User: The target is chorismate mutase from Streptomyces sp. QHH-9511.

Target sequence: MTVNIAEKTGARTDEAAALIGDARERIDALDDRIIGLIQERMAVSAVIQEARIGSGGRRVNLAREMEVLGHYRDALGKPGTSLAMTVLELCRGRV

Starting binder sequence: SEEEERKQRREEEIEISVLYSLFELLNDYDEAVKNGASEGIVISIAISIAIASPAVSILLKRQKLNQ

In silico complex, binder last:
């Protein structure tokens, strides 16, 4: 019949289970947006890398990477720095 | 040449590693202070930052001026 909400949510009342279920739907939507933004950043980064290389510059710009790391660290702290490193790695890994 | 491309990628990897190590040390420092780590631990991390920061500055200057 319906899925056992207590097993999915860990909640012991129908009211708590419904709240958690609704919040999880919102979280899933946010994750889709985050993933999409990262993919867009990867595409934009590829364009920038090609322009930089084409002008005679380096594939990787350290000053820009430092700016991004600082921005994420300022906004999200220590986990934000780690997130930025991963995002930057994704953006560099494709030529 | 292919050899020159491999050398350039290795140099980029090293430069990236140095930059990222500085930020990991900055995070380690902040965490140590926040959690009340011993003075010796905090000072040790601060010394590491003092060594790493000029190395990053040199790399940034080299990239801007020579490339």
């Amino acid at each position: 019949m319906t899925v056992n909400i207590a097993e999915k949510t860990g909640a012991r009342t129908d009211e708590a289970a419904a709240l958690i279920g609704d919040a999880r739907e919102r979280i899933d939507a946010l994750d889709d947006r985050i993933i999409g933004l990262i993919q867009e950043r990867m595409a934009v980064s590829a364009v920038i890398q090609e322009a930089r290389i084409g002008s005679g510059g380096r594939r990787v710009n350290l000053a820009r990477e430092m700016e991004v790391l600082g921005h994420y660290r300022d906004a999200l702290g220590k986990p934000g720095t780690s997130l930025a490193m991963t995002v930057l790695e994704l953006c560099r890994g494709r030529v | 040449s292919e050899e020159e491309e491999r050398k350039q990628r290795r140099e980029e990897e090293i430069e990236i590693s140095v930059l990222y190590s500085l930020f990991e040390l900055l995070n380690d420092y902040d965490e140590a202070v926040k959690n009340g780590a011993s003075e010796g631990i905090v000072i040790s991390i601060a010394i590491s930052i003092a060594i790493a920061s000029p190395a990053v500055s040199i790399l940034l200057k080299r990239q801007k001026l020579n490339q």

Advisor: All structures and outcomes here come from computed predictions, and none reflects a measured affinity.

User: The first trial is N27→F in the binder's first helix, where the asparagine rests against target K78. What happens?

Advisor: The mutation is predicted to impair binding and is dropped. The complex can no longer be modelled with confidence, so the new contacts are unknown. A bulky, nonpolar ring may be a poor match for the charged surroundings of K78.

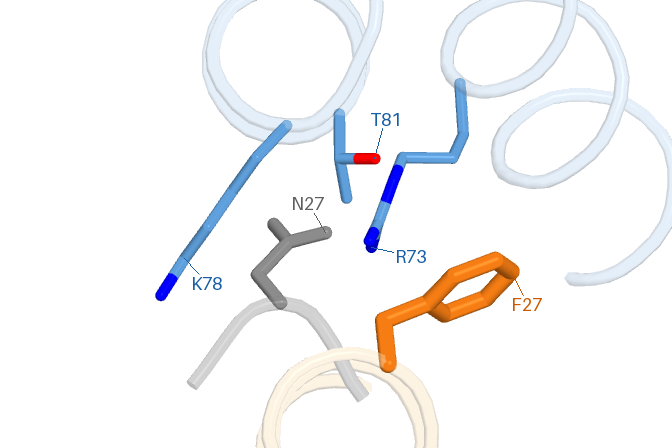
N27→F is shown with the old side chain in gray, the new one in orange, and target R73, K78 and T81 in blue. These views use one predicted model apiece and draw its polar contacts as dashes; some don't hold up in repeat predictions, and the text doesn't count them.

User: What about L60→V? This leucine, in the binder's second helix, sits against target L62 and A63.

Advisor: It is predicted to be harmless, but with no gain the leucine stays. Valine reaches the same target residues, suggesting that a smaller hydrophobic side chain is enough here.

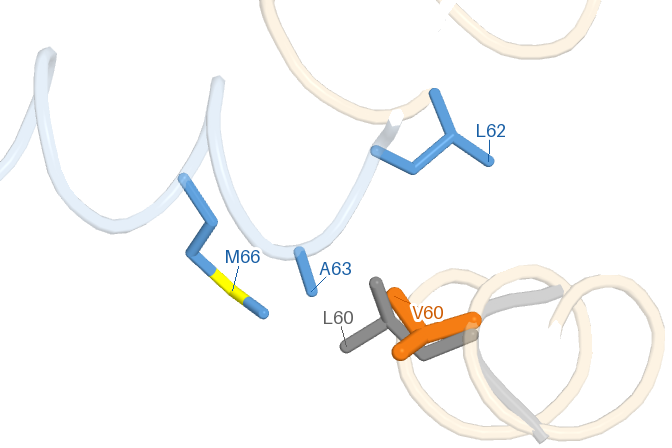
L60→V is shown with target L62, A63 and M66.

User: Binder Y20, in the first helix, hydrogen-bonds to target E65 and R92 and lies against L69 and M85. How does Y20→V fare?

Advisor: This one is predicted to be harmful, and the tyrosine is kept. No reliable binding geometry emerges. Valine has neither the ring to cover the hydrophobic residues nor the hydroxyl to link the charged ones, and either loss could matter.

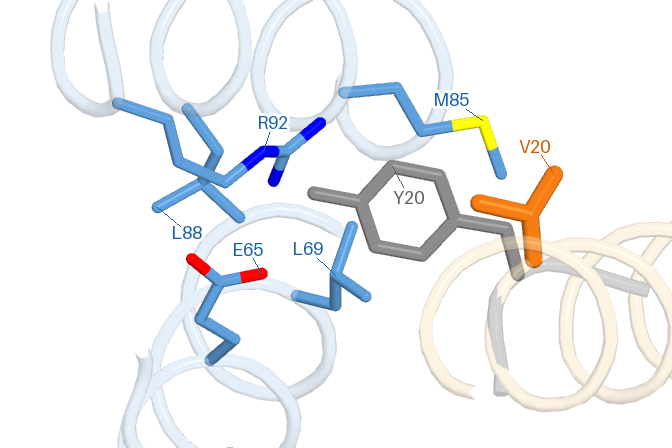
Y20→V is shown with target E65, L69, M85, L88 and R92.

User: Q67 ends the binder chain and leans on target R58. What does Q67→L do?

Advisor: Predicted binding is essentially unchanged, so it is not adopted. The leucine only grazes target G57 and R58, and binder E31 loses its salt bridge to target K78. Neither original contact seems to count for much.

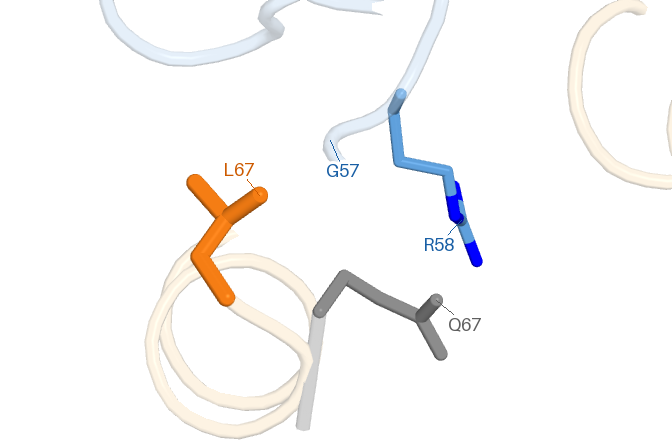
Q67→L is shown with target G57 and R58.

User: And Q8→R, early in the first helix, where the glutamine just brushes target R58?

Advisor: The mutation is predicted to be harmless, without earning a place. It puts a positive charge near R58, while binder E24 settles against target M85. Any repulsion may be mild because long side chains at the interface edge can turn toward water.

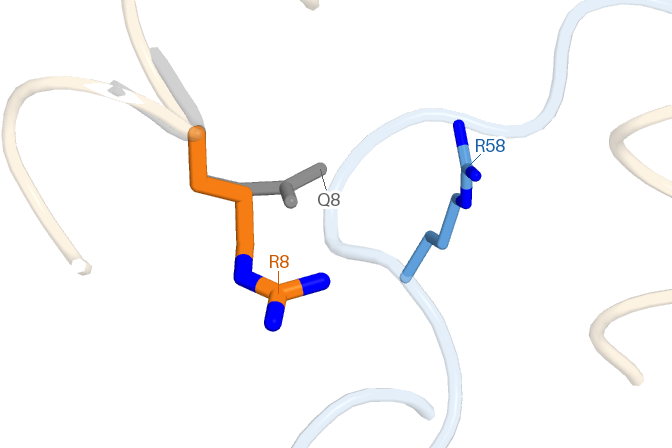
Q8→R is shown with target R58.

User: The next trial pairs E24→W with Q63→E. In the first helix, E24 hardly reaches target M85. In the second, Q63 lies against target N61 and L62 and hydrogen-bonds to the backbone of V60 and L62. What is the result?

Advisor: Together they are predicted to improve binding, and both enter the best design so far. W24 packs against M85, a flexible, nonpolar partner well suited to an aromatic ring. E63 stays against N61 and L62, and its backbone hydrogen bonds now go to target L62 and A63. A carboxylate is a good acceptor for backbone NH groups. Either mutation could be responsible, since neither is tried alone.

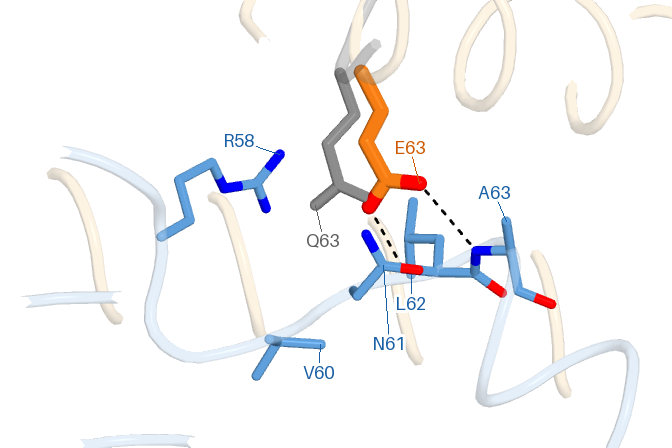
Q63→E is shown with target R58, V60, N61, L62 and A63.

User: Binder P54, in the second helix, has no lasting contact with the target. What comes of P54→I?

Advisor: It is predicted to be helpful and is carried forward. The isoleucine makes no lasting contact either, but binder L19 and L59 both come to rest on target L62. Proline interrupts a helix's hydrogen bonding, so replacing it may let the helices settle into a better fit.

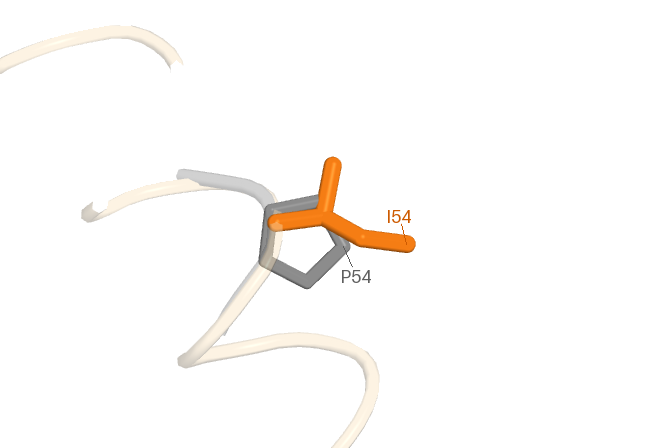
P54→I is shown with no target residue close enough to be drawn.

User: In the first helix, binder R9 touches target V95 and sits near the like charge of R59. How about R9→N?

Advisor: There is no appreciable change in predicted binding, and R9 remains. Asparagine makes no consistent contact with the target. Relief from repulsion may offset the lost packing, or both may simply be minor.

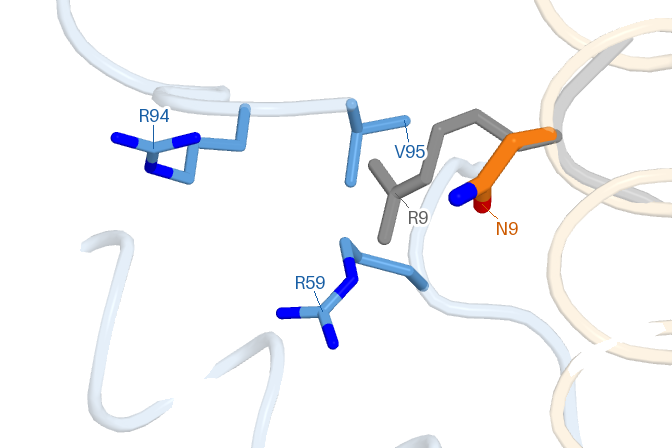
R9→N is shown with target R59, R94 and V95.

User: In the best design so far, binder N27 hydrogen-bonds to target R73 and rests against K78. What happens with N27→D?

Advisor: Aspartate is predicted to improve binding, so it joins the best design so far. It forms a salt bridge with R73, stays against K78 and adds a hydrogen bond to target T81. It probably works by bringing negative charge to a positive patch with almost no change in shape, unlike the earlier phenylalanine.

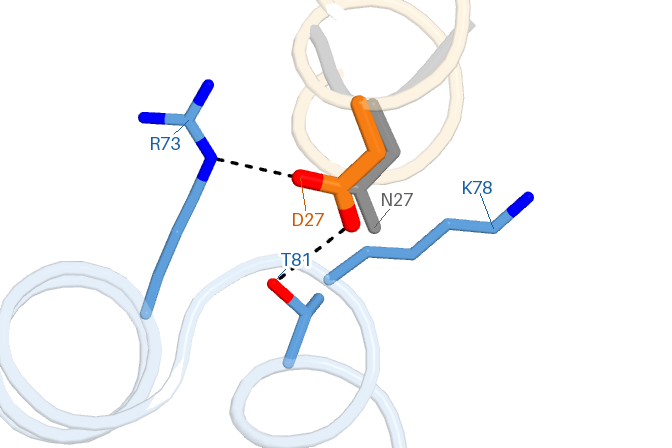
N27→D is shown with target R73, K78 and T81.

User: Its neighbor, binder L26, only skims target R73. What does L26→Y do?

Advisor: That mutation is predicted to be harmful and is left behind. The tyrosine also only skims R73, so the contacts do not explain the loss.

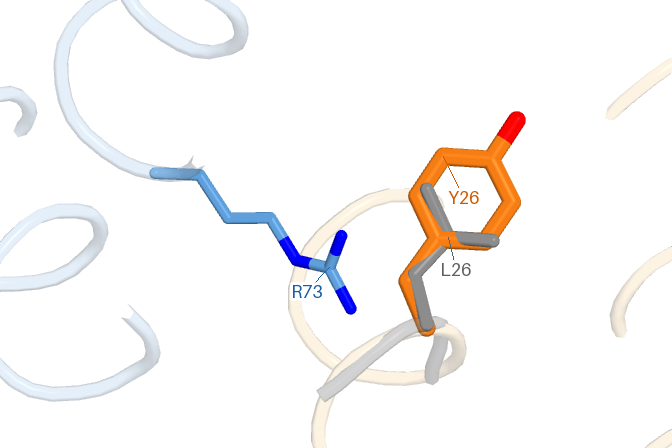
L26→Y is shown with target R73.

User: Binder F23, in the first helix, nestles among target M66, L69, G70, R73 and T81. What about F23→I?

Advisor: It is predicted to impair binding severely, and F23 stays. Isoleucine trades those contacts for target M85. Binder L19 loses its packing on target E65 and L69, and binder D27 loses its hydrogen bond to T81. New contacts, including binder I16 with target E65 and binder D30 with target K78, do not compensate, and binder K34 ends up near the like charge of K78. A short, branched side chain apparently cannot fill the space the flat ring occupies, and the surrounding interface shifts.

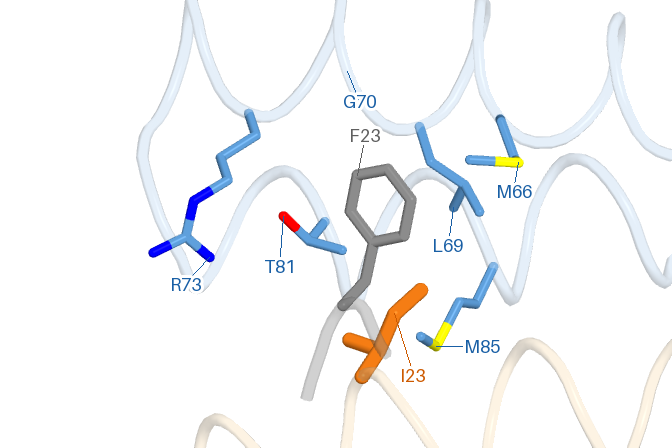
F23→I is shown with target M66, L69, G70, R73, T81 and M85.

User: V56, in the binder's second helix, makes glancing contact with target M66. How does V56→I turn out?

Advisor: The prediction is that it impairs binding, so valine is retained. Isoleucine gets no better hold on M66, and binder Y20 loses its hydrogen bond to target E65. The extra bulk may nudge the first helix, though that link is uncertain.

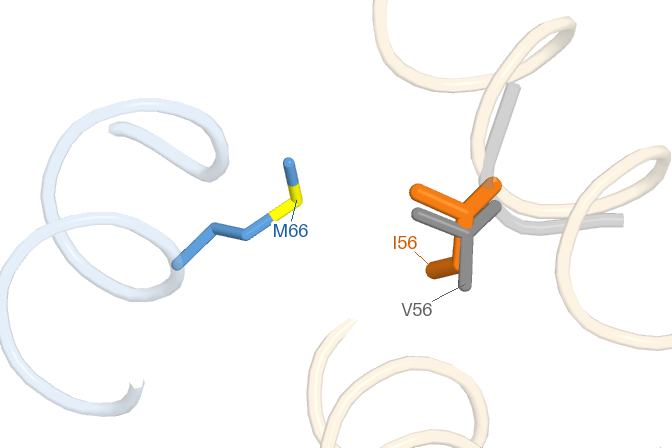
V56→I is shown with target M66.

User: What about F23→G, at the ring that lies among target M66, L69, G70, R73 and T81?

Advisor: Glycine is predicted to be very harmful and is discarded. The binder has no dependable placement on the target. Removing the side chain presumably leaves that site empty, and glycine also tends to destabilize helices.

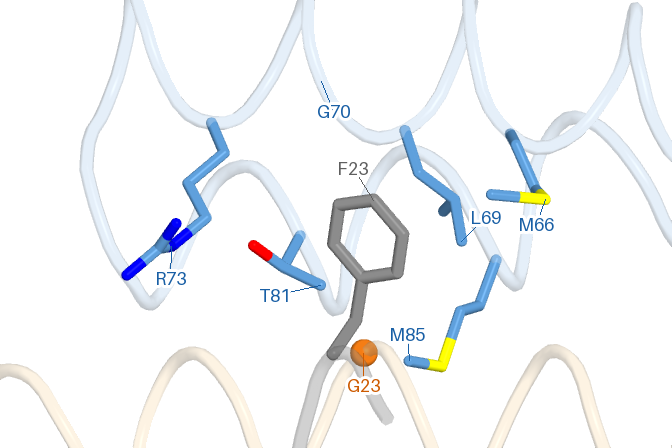
F23→G is shown with target M66, L69, G70, R73, T81 and M85.

User: Binder D27 has its salt bridge to target R73, its hydrogen bond to T81 and its packing on K78. What follows from D27→Q?

Advisor: A large loss in binding is predicted, so the aspartate stays. Glutamine keeps only the contact with K78. Binder F23 also pulls away from target G70 and R73, while binder D30 gains packing and a salt bridge with K78. Glutamine is both neutral and longer, which suggests, along with the other variants here, that a short, negative side chain fits best.

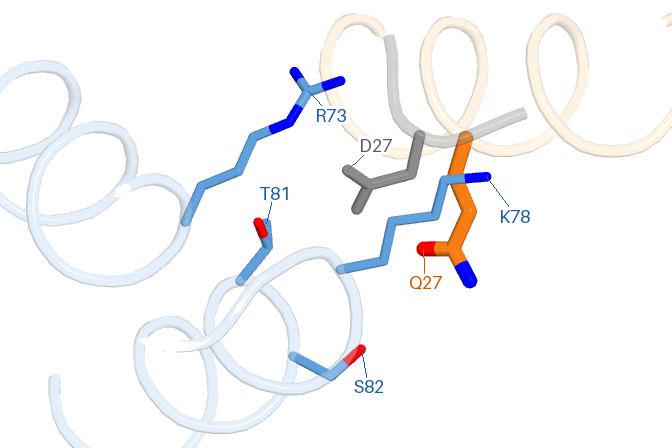
D27→Q is shown with target R73, K78, T81 and S82.

User: In the second helix, binder L59 rests on target L62. What does L59→F change?

Advisor: It is predicted to be harmless but no better, and is not kept. Phenylalanine rests on L62 too, and binder Q8 and E12 pick up packing against target R58. Either hydrophobic side chain seems adequate here.

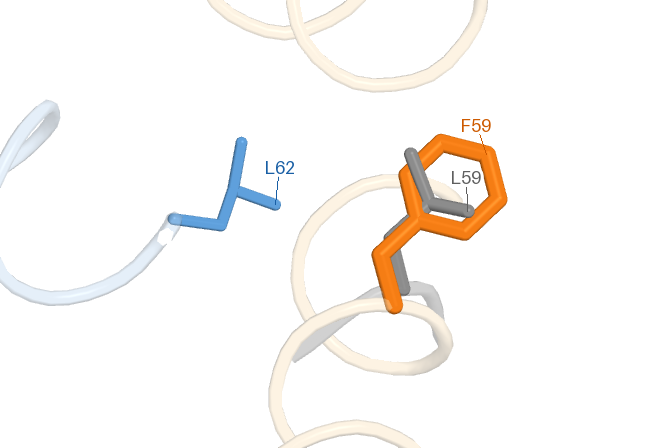
L59→F is shown with target L62.

User: Now F23→L comes with E31→D, both in the first helix. F23 packs among target M66, L69, G70, R73 and T81, while E31 scarcely meets K78. How does the pair do?

Advisor: The pair is predicted to impair binding greatly, and neither mutation is retained. L23 packs only on target M85, and D31 forms a salt bridge with K78. As with isoleucine at 23, binder L19 loses target E65 and L69, and binder D27 loses its bond to T81. Binder E12, I16 and L60 gain contacts with the target's R59 backbone, E65 and M66, respectively, to no avail. The resemblance points to the missing ring, although this trial cannot separate the two mutations.

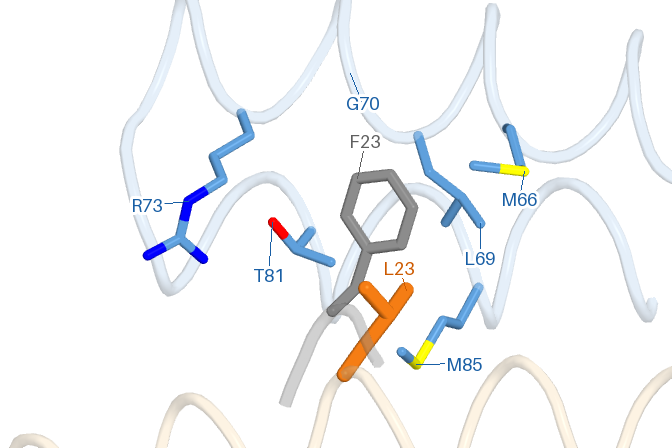
F23→L is shown with target M66, L69, G70, R73, T81 and M85.

User: Which design is best overall?

Advisor: The one carrying E24→W, N27→D, P54→I and Q63→E. Its interface is modelled with confidence, and it is predicted to bind far better than the starting design.

Final sequence: SEEEERKQRREEEIEISVLYSLFWLLDDYDEAVKNGASEGIVISIAISIAIASIAVSILLKREKLNQ

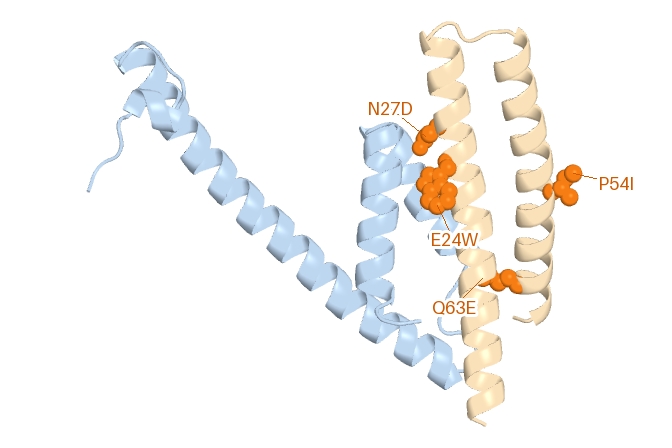
The final complex is shown with the target in pale blue, the binder in pale orange, and the side chains that differ from the start as orange spheres.

User: What does this target want from a binder?

Advisor: The predictions favor aromatic side chains at the center of the binder's first helix. F23 fills the site lined by target M66, L69, G70, R73 and T81, while Y20 covers target L69 and M85 and hydrogen-bonds to E65 and R92. Binder I16 and L19 extend this hydrophobic face.

Acidic side chains meet the target's arginines at either end. A short aspartate is favored at binder position 27, joining D30 against target R73, while binder E12 and E15 pair with target R58.

In the second helix, the predictions favor isoleucine over proline at 54 and accept some variation in hydrophobic size at 59 and 60, beside target L62. Binder W24 on target M85 and binder E63 against the target backbone are favored as a pair. Binder positions 8, 9 and 67 appear to matter little.

The changes to avoid, by these predictions, are losing the ring at 20 or 23, placing a larger neutral side chain at 27, and adding bulk at 26 or 56.